Client: What is the target, and where does the binder sit?

Consultant: It is a DUF488 domain-containing protein from Pseudomonadota. The binder, an antibody Fv, sits over the end of a helix, the loop and strand that follow, and a neighbouring helix. All structures and binding outcomes here come from computation, not measurement.

Client: These are my starting sequences.

Target: MKTSYFAKYKNGDGAISIATYPPRYLRGKIVSYPPLAPQFNFRIPYDEYVVKYQEQLSKLDPQKVWDDLHQLANGAEPVLLCYEAPPFDKVNFCHRFMAAEWLEKELGAKIIEWTPNTYQYKDWK

Starting binder: VH: EVQLVQSGAEVKKPGESLKISCKGSGYTSDVYRMHWVRQAPGQRLEWMGSINAQDGEPAYNQKFKDRFVFSLDTSVSTAYLQISSLKAEDTAVYYCARNRHAALAYWGQGTTVTVSS VL: DIQMTQSPSSVSASVGDRVTITCSASQGIGNDLNWYQQKPGKAPKLLIYHAKKLASGVPSRFSGSGSGTDFTLTISSLQPEDFATYYCQYYYLSSSTFGGGTKLEIK

Modelled complex:
Amino acid sequence: MKTSYFAKYKNGDGAISIATYPPRYLRGKIVSYPPLAPQFNFRIPYDEYVVKYQEQLSKLDPQKVWDDLHQLANGAEPVLLCYEAPPFDKVNFCHRFMAAEWLEKELGAKIIEWTPNTYQYKDWK
Amino acid sequence: EVQLVQSGAEVKKPGESLKISCKGSGYTSDVYRMHWVRQAPGQRLEWMGSINAQDGEPAYNQKFKDRFVFSLDTSVSTAYLQISSLKAEDTAVYYCARNRHAALAYWGQGTTVTVSS
Amino acid sequence: DIQMTQSPSSVSASVGDRVTITCSASQGIGNDLNWYQQKPGKAPKLLIYHAKKLASGVPSRFSGSGSGTDFTLTISSLQPEDFATYYCQYYYLSSSTFGGGTKLEIK
């Protein structure tokens, strides 16, 4: 399983949106997985966002989420997509890394970002 | 039902090697880590490390990185612990354990290893 | 490295007693703490995960509390089958450490 962002991952294989609203040009073309989209007012500071998103994830079964994502990818490797491009900080952040860290922690999964070598999401934790 | 079945007890001499197996059943997912935990007689649980089922990459506790090798054969759903150059202090029960929810939810019955001259 | 310290090392109690066991981490670990029960000659059994969440099939007399560095396992009404050694565990990604254990003896 991988993560990426809409502007970078353009080939469509295994693409699954975890954004609340996918880009207009992908409307009707991209599969969404709403349980991993923010279920709260996501226009809030980073520290508050982390708490709310972790609470949302704590209500989910990580194995069911993993199985659902693979079913939605229909034989391809799932690639979880949202908007934000690196570099990340407390102003420019994305829940896709919180979802990935949660799956890695809970399941022992290995999840990588498909990005240029310059992304630095681990440096600001 | 998830089950982990370990190979039988081993009696060895110092300097010998052994390989413990841990066969899993009741799950089809390859997204997990298999952990190894040691318990010497009358002692605490000691985490040895784990192996990632997806790619076979091990992570070792620093104490166990020299003579201890984890491996996984996904074709038969079996994890292995290999111990080389056995020492008397390797006398212990060795458990395999599988994670769920960042916890060791499933445990093998343990393999008793006795190393004596 | 994170060290886990359990206390007491042993406790003696009667059936029906409320028992508390503590676990301290050498630095903050959030809720990345699990509790296990081990009976003599048996593999450990998961009781509590994420510091406070009860594992499937575990009686409700068991509960976990705490966060950060200080954690408590509570047995609200001790039963004869609760004679065991209890371990806390720090578990985070590919890293883990067990506490030294607390042996619970029934009077």

How do you number them?

Consultant: Sequentially along each chain, without an antibody numbering scheme. H: and L: mark the binder's heavy and light chains, and target residues have no prefix. The site lies mainly within Ser58 to Trp66 and Glu101 to Lys110. Each variant is built on and compared with the reference, the best design so far.

Client: Does binding rise after H:p.Asp55Gly?

Consultant: No, it is predicted to fall sharply. H:Asp55, in CDR-H2, forms a salt bridge with Lys110. Glycine removes the charge and makes the backbone more flexible. Either could matter, but the variant has no reliable pose to inspect.

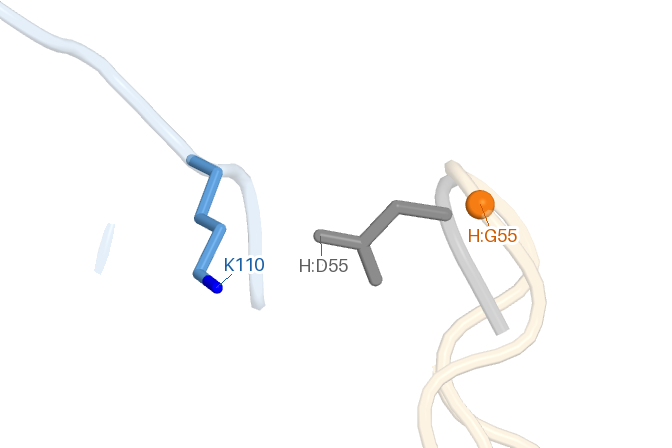
H:p.Asp55Gly near Lys110, with the old side chain in gray, the new residue in orange and the target in blue. The close-ups each come from a single predicted structure, whose polar contacts are dashed; some don't hold up in repeat predictions, and the text doesn't count them.

Client: Should I prioritize L:p.Asp32Lys when choosing binders to make?

Consultant: No, predicted binding drops steeply. L:Asp32, in CDR-L1, pairs with Lys105. Reversing its charge probably turns attraction into repulsion, although the new complex is too uncertain to confirm that.

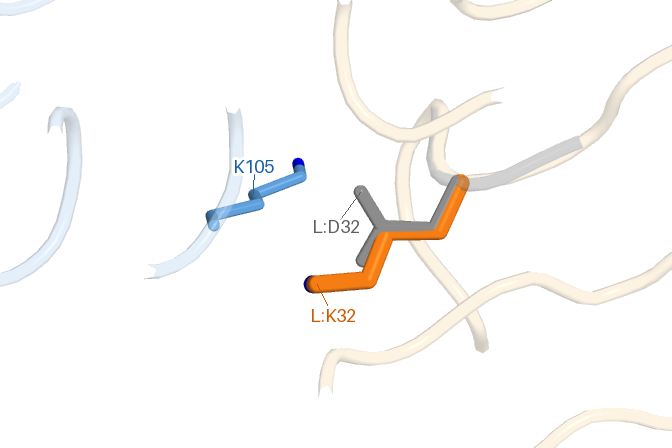
L:p.Asp32Lys beside Lys105, with the variant laid onto the reference pose.

Client: Do H:p.Asn52Arg and H:p.His101Arg together weaken or strengthen binding?

Consultant: They strengthen it in the prediction, so this variant becomes the reference. In CDR-H3, H:Arg101 keeps histidine's contact with Pro62 and its backbone hydrogen bond to Glu106. The longer, positive side chain adds a salt bridge to Glu106 and a hydrogen bond to the Leu60 backbone. In CDR-H2, H:Arg52 gives up asparagine's bond to the Gly108 backbone and lies against Lys110 despite their like charges. H:Arg101 looks the likelier contributor, but neither substitution is isolated.

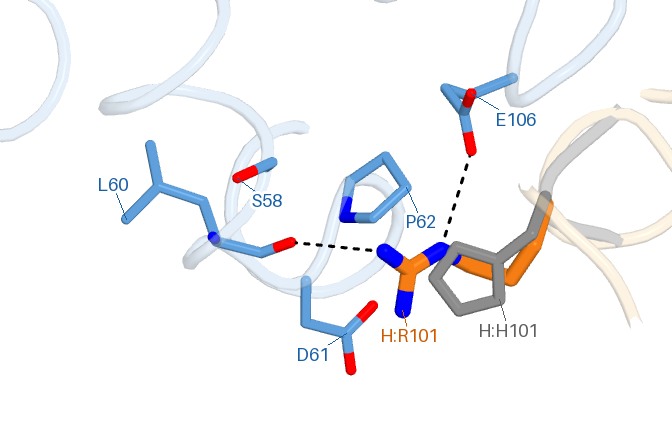
H:p.His101Arg with Leu60, Pro62 and Glu106.

Client: Briefly, what is the expected effect of H:p.Asp55Glu?

Consultant: It is expected to diminish binding greatly. Glutamate keeps the charge that pairs with Lys110, yet no dependable pose emerges. Since it is one methylene longer, I infer that reach or loop geometry matters as well as charge.

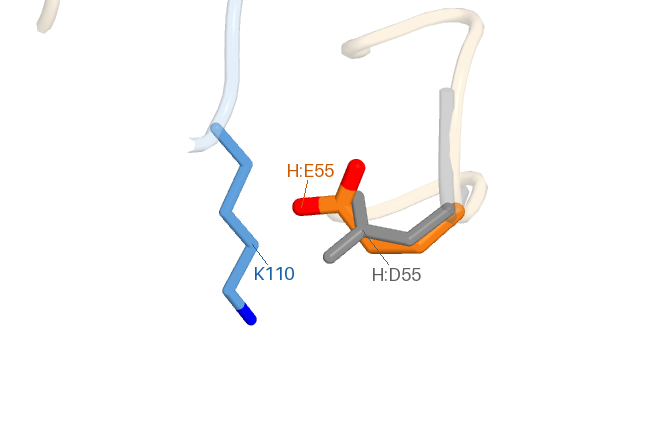
H:p.Asp55Glu beside Lys110.

Client: Could L:p.Tyr91Glu with L:p.Tyr92Phe weaken the interaction?

Consultant: Yes, it is predicted to weaken. In CDR-L3, L:Tyr91 only grazes Lys105, and glutamate there finds no lasting contact. L:Phe92 still rests on Lys105 but, lacking tyrosine's hydroxyl, loses the hydrogen bond to Glu101. Either substitution could be responsible.

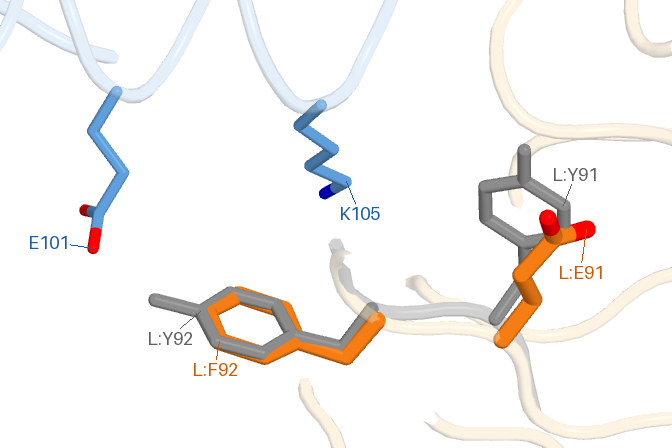
L:p.Tyr91Glu and L:p.Tyr92Phe with Glu101 and Lys105.

Client: Does binding rise after H:p.Tyr32Arg with H:p.Arg101Lys?

Consultant: No, computed binding falls a long way. In the reference, H:Tyr32 of CDR-H1 bonds backbone to backbone with Leu107, while H:Arg101 engages Leu60, Pro62 and Glu106. Lysine lacks arginine's broad array of hydrogen-bond donors, and replacing the tyrosine might disturb its loop. Without a trustworthy pose, both remain conjecture.

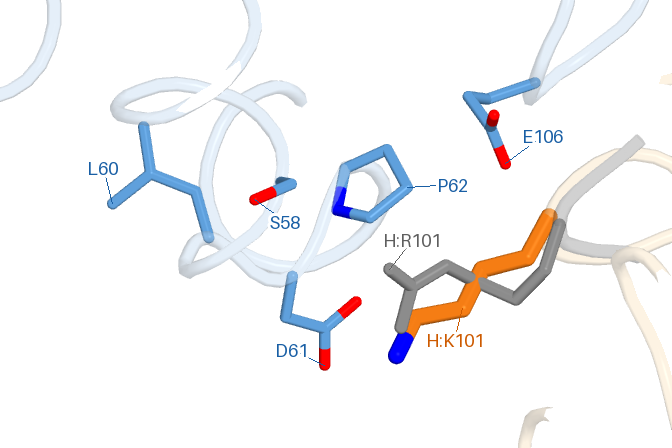
H:p.Arg101Lys with Leu60, Pro62 and Glu106.

Client: Should I prioritize H:p.Asp55Gly combined with L:p.Tyr91Gly?

Consultant: No, expect much weaker binding. The substitutions remove the acid facing Lys110 and the ring brushing Lys105, and the binder cannot be placed with confidence. H:p.Asp55Gly alone is very damaging in the starting design, so it may suffice to explain this.

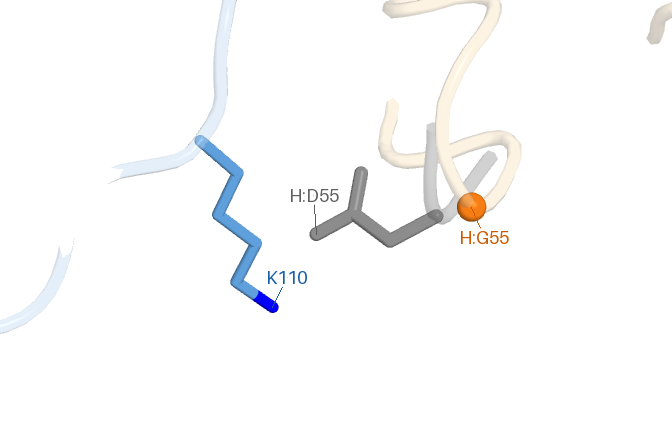
H:p.Asp55Gly facing Lys110.

Client: Do H:p.Arg52Asn and H:p.Asn99Gln weaken or strengthen binding?

Consultant: They weaken it, as modelled. In CDR-H3, H:Gln99 bonds to the backbones of Lys105 and Glu106, whereas asparagine reaches only Glu106. However, the restored H:Asn52 merely skims Gly108, Ala109 and Lys110, and H:Tyr32 loses its bond to Leu107. Arginine's packing against Lys110 may help seat the heavy chain.

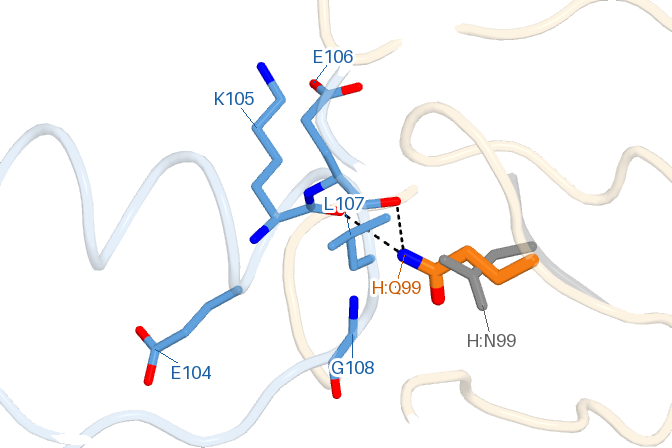
H:p.Asn99Gln beside the stretch from Glu104 to Gly108.

Client: For my report, what should H:p.Arg52Asn with H:p.Arg101Ser do?

Consultant: The pair is expected to diminish binding. H:Asn52 trades packing on Lys110 for a bond to the Gly108 backbone. The short H:Ser101 hardly reaches Pro62 or Glu106, and the salt bridge and hydrogen bonds there disappear. H:Arg100 gains a salt bridge to Asp61 and H:Ala102 a backbone hydrogen bond to Glu106, apparently without making up the loss.

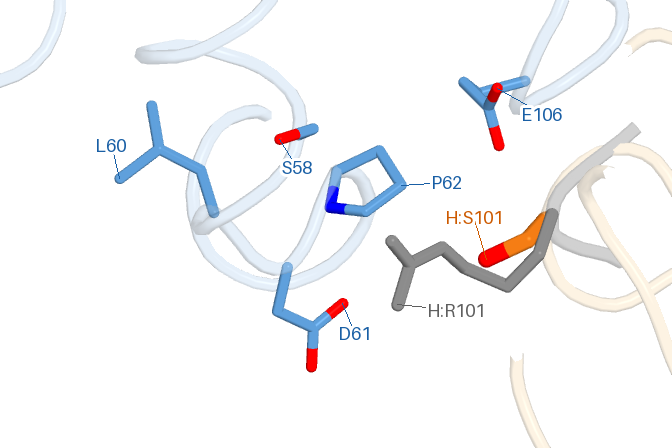
H:p.Arg101Ser with Asp61, Pro62 and Glu106.

Client: Could L:p.Asp32Thr with L:p.Tyr92Phe weaken the interaction?

Consultant: Yes, the predicted loss is large. Threonine cannot form the salt bridge to Lys105, and phenylalanine has no hydroxyl to offer Glu101. No credible pose is available, but the result fits Lys105 needing an acidic partner.

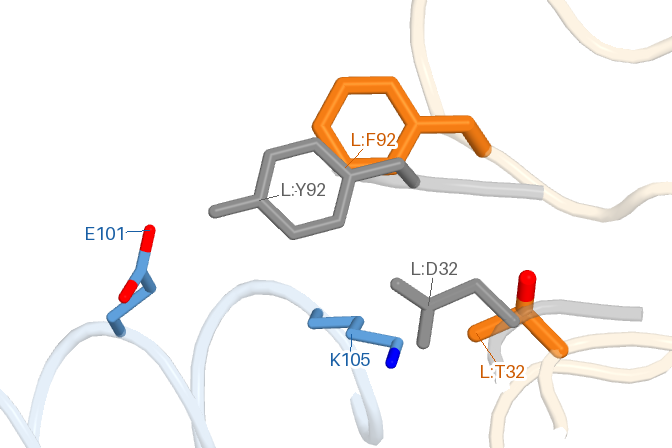
L:p.Asp32Thr and L:p.Tyr92Phe with Glu101 and Lys105.

Client: Does binding rise after H:p.Val31Leu with H:p.Asn99Glu?

Consultant: No, predicted binding stays about flat, so the reference stands. In CDR-H1, leucine covers the same hydrophobic patch as valine: Trp66, Leu107 and Ala109. H:Glu99 has no amide to donate a hydrogen bond to the Glu106 backbone and only brushes Lys105 and Gly108. H:Ala102 also loses contact with Glu106. Meanwhile, H:Arg33 gains a bond to the Glu104 backbone and H:Asp55 settles against Lys110, so gains and losses may cancel.

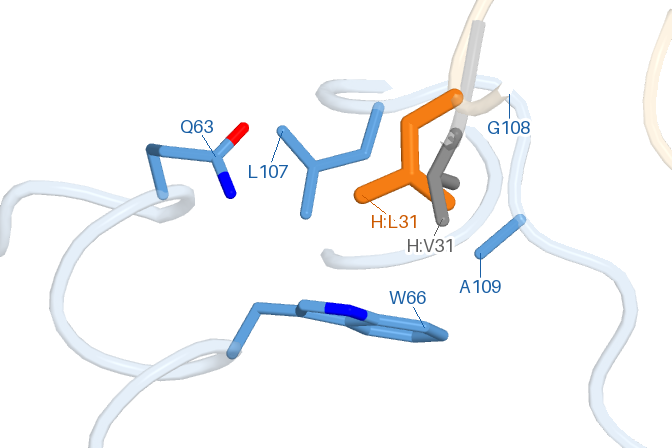
H:p.Val31Leu with Trp66, Leu107 and Ala109.

Client: Should I prioritize H:p.Arg52Ser with L:p.Tyr91Asn?

Consultant: No, modelled binding falls heavily. H:Ser52 scarcely reaches Lys110, and L:Asn91 holds no stable contact with the target. The bond between H:Tyr32 and Leu107 is lost again. Either bulky original might support the surrounding loops, but their roles cannot be separated here.

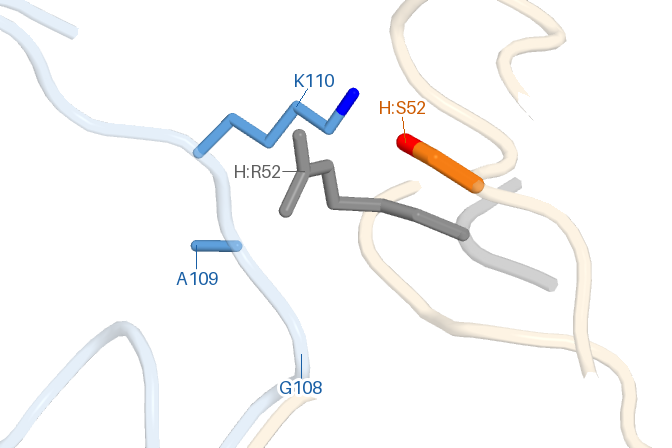
H:p.Arg52Ser with Gly108, Ala109 and Lys110.

Client: Do H:p.Asn99Gln and L:p.Leu93Ile weaken or strengthen binding?

Consultant: They are predicted to strengthen it, and both enter the reference. H:Gln99 bonds to the backbones of Lys105 and Gly108 as well as Glu106. A longer amide plausibly suits this helix end, where backbone groups lie exposed. In CDR-L3, L:Ile93 keeps leucine's contacts with Glu104 and Lys105 and adds Glu101. The earlier variant with this glutamine lacks both H:Arg52 and L:Ile93, so either may account for the different outcome.

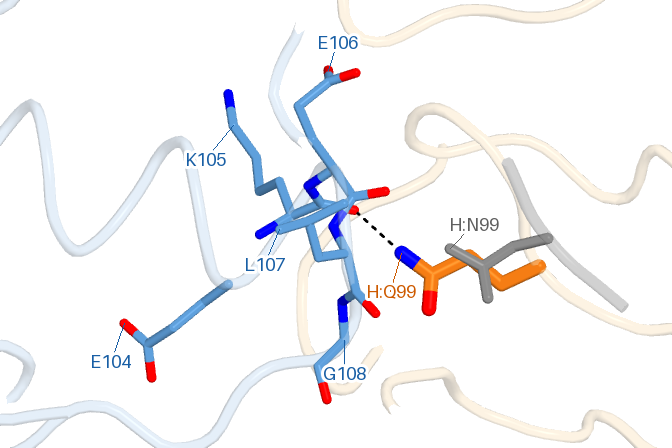
H:p.Asn99Gln with Lys105, Glu106 and Gly108.

Client: In short, what is the expected effect of H:p.Ala105Gly?

Consultant: It is expected to enhance binding, and it is carried forward. Neither residue at this CDR-H3 position keeps in contact with the target, so contacts do not explain the gain. Glycine might let the loop adopt a more favorable shape.

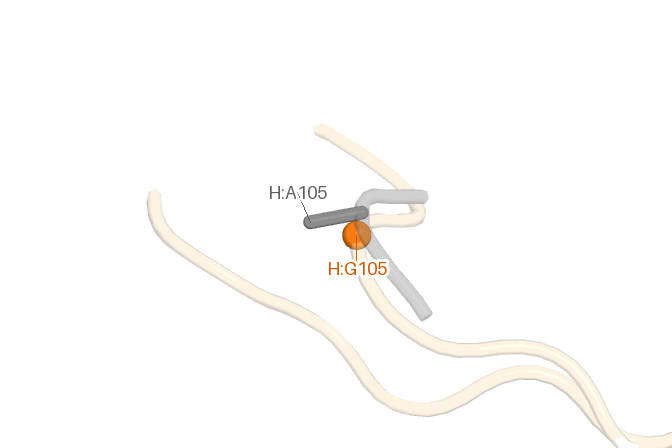
H:p.Ala105Gly, with no target residue close enough to draw.

Client: Could L:p.Asp32Lys with L:p.Ile93Arg weaken the interaction?

Consultant: Yes, it is predicted to weaken greatly. L:Lys32 loses aspartate's salt bridge and packing with Lys105. L:Arg93 forms a salt bridge to Glu101 but gives up packing on Glu104 and Lys105.

The heavy chain's contacts shift too. H:Arg33 now touches Gly108, H:Arg52 touches Ala109 and H:Arg100 pairs with Asp61. Against that, the bonds from H:Tyr32 to Leu107 and H:Gln99 to Gly108 vanish, as does the packing of H:Asp55 on Lys110. L:p.Asp32Lys is the main suspect, given its effect alone.

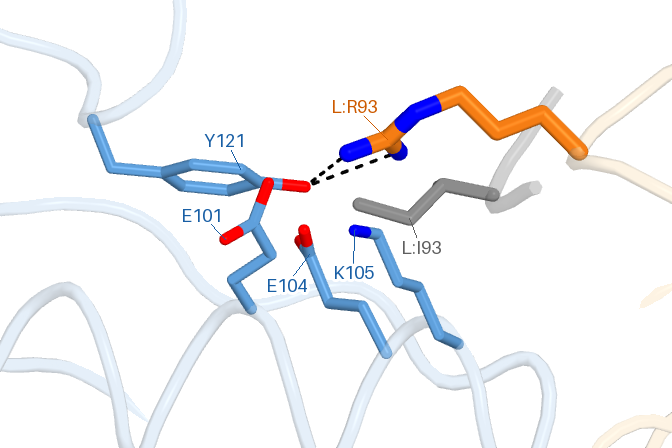
L:p.Ile93Arg with Glu101, Glu104 and Lys105.

Client: Which design is best overall?

Consultant: The one carrying H:p.Asn52Arg, H:p.Asn99Gln, H:p.His101Arg, H:p.Ala105Gly and L:p.Leu93Ile. Its predicted binding is far better than the starting design's, and its interface is modelled with confidence.

Final binder: VH: EVQLVQSGAEVKKPGESLKISCKGSGYTSDVYRMHWVRQAPGQRLEWMGSIRAQDGEPAYNQKFKDRFVFSLDTSVSTAYLQISSLKAEDTAVYYCARQRRAALGYWGQGTTVTVSS VL: DIQMTQSPSSVSASVGDRVTITCSASQGIGNDLNWYQQKPGKAPKLLIYHAKKLASGVPSRFSGSGSGTDFTLTISSLQPEDFATYYCQYYYISSSTFGGGTKLEIK

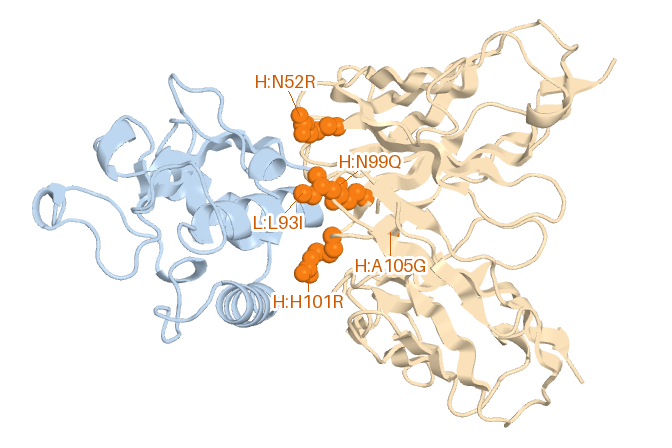
The final complex, with the target in pale blue, the binder in pale orange and side chains that differ from the start as orange spheres.

Client: What does this target want from a binder?

Consultant: The predictions favor an aspartate for each central lysine: H:Asp55 for Lys110 and L:Asp32 for Lys105. At the helix end, they favor H:Arg101 pairing with Glu106, H:Gln99 offering its amide to the target backbone, and H:Tyr32 holding its backbone bond to Leu107.

Around these, they favor an aliphatic residue such as H:Val31 on the Trp66 patch, the long H:Arg52 against Lys110, and L:Tyr92 and L:Ile93 around Lys105, with the tyrosine also bonding to Glu101. H:Gly105 appears to help indirectly. Apart from the aspartates and that glycine, these preferences rest on paired substitutions and are less certain.

The predictions argue against replacing either aspartate, even with glutamate at H:Asp55. They also urge caution over shortening H:Arg52 or H:Arg101 or replacing L:Tyr91, since every variant that does so fares worse.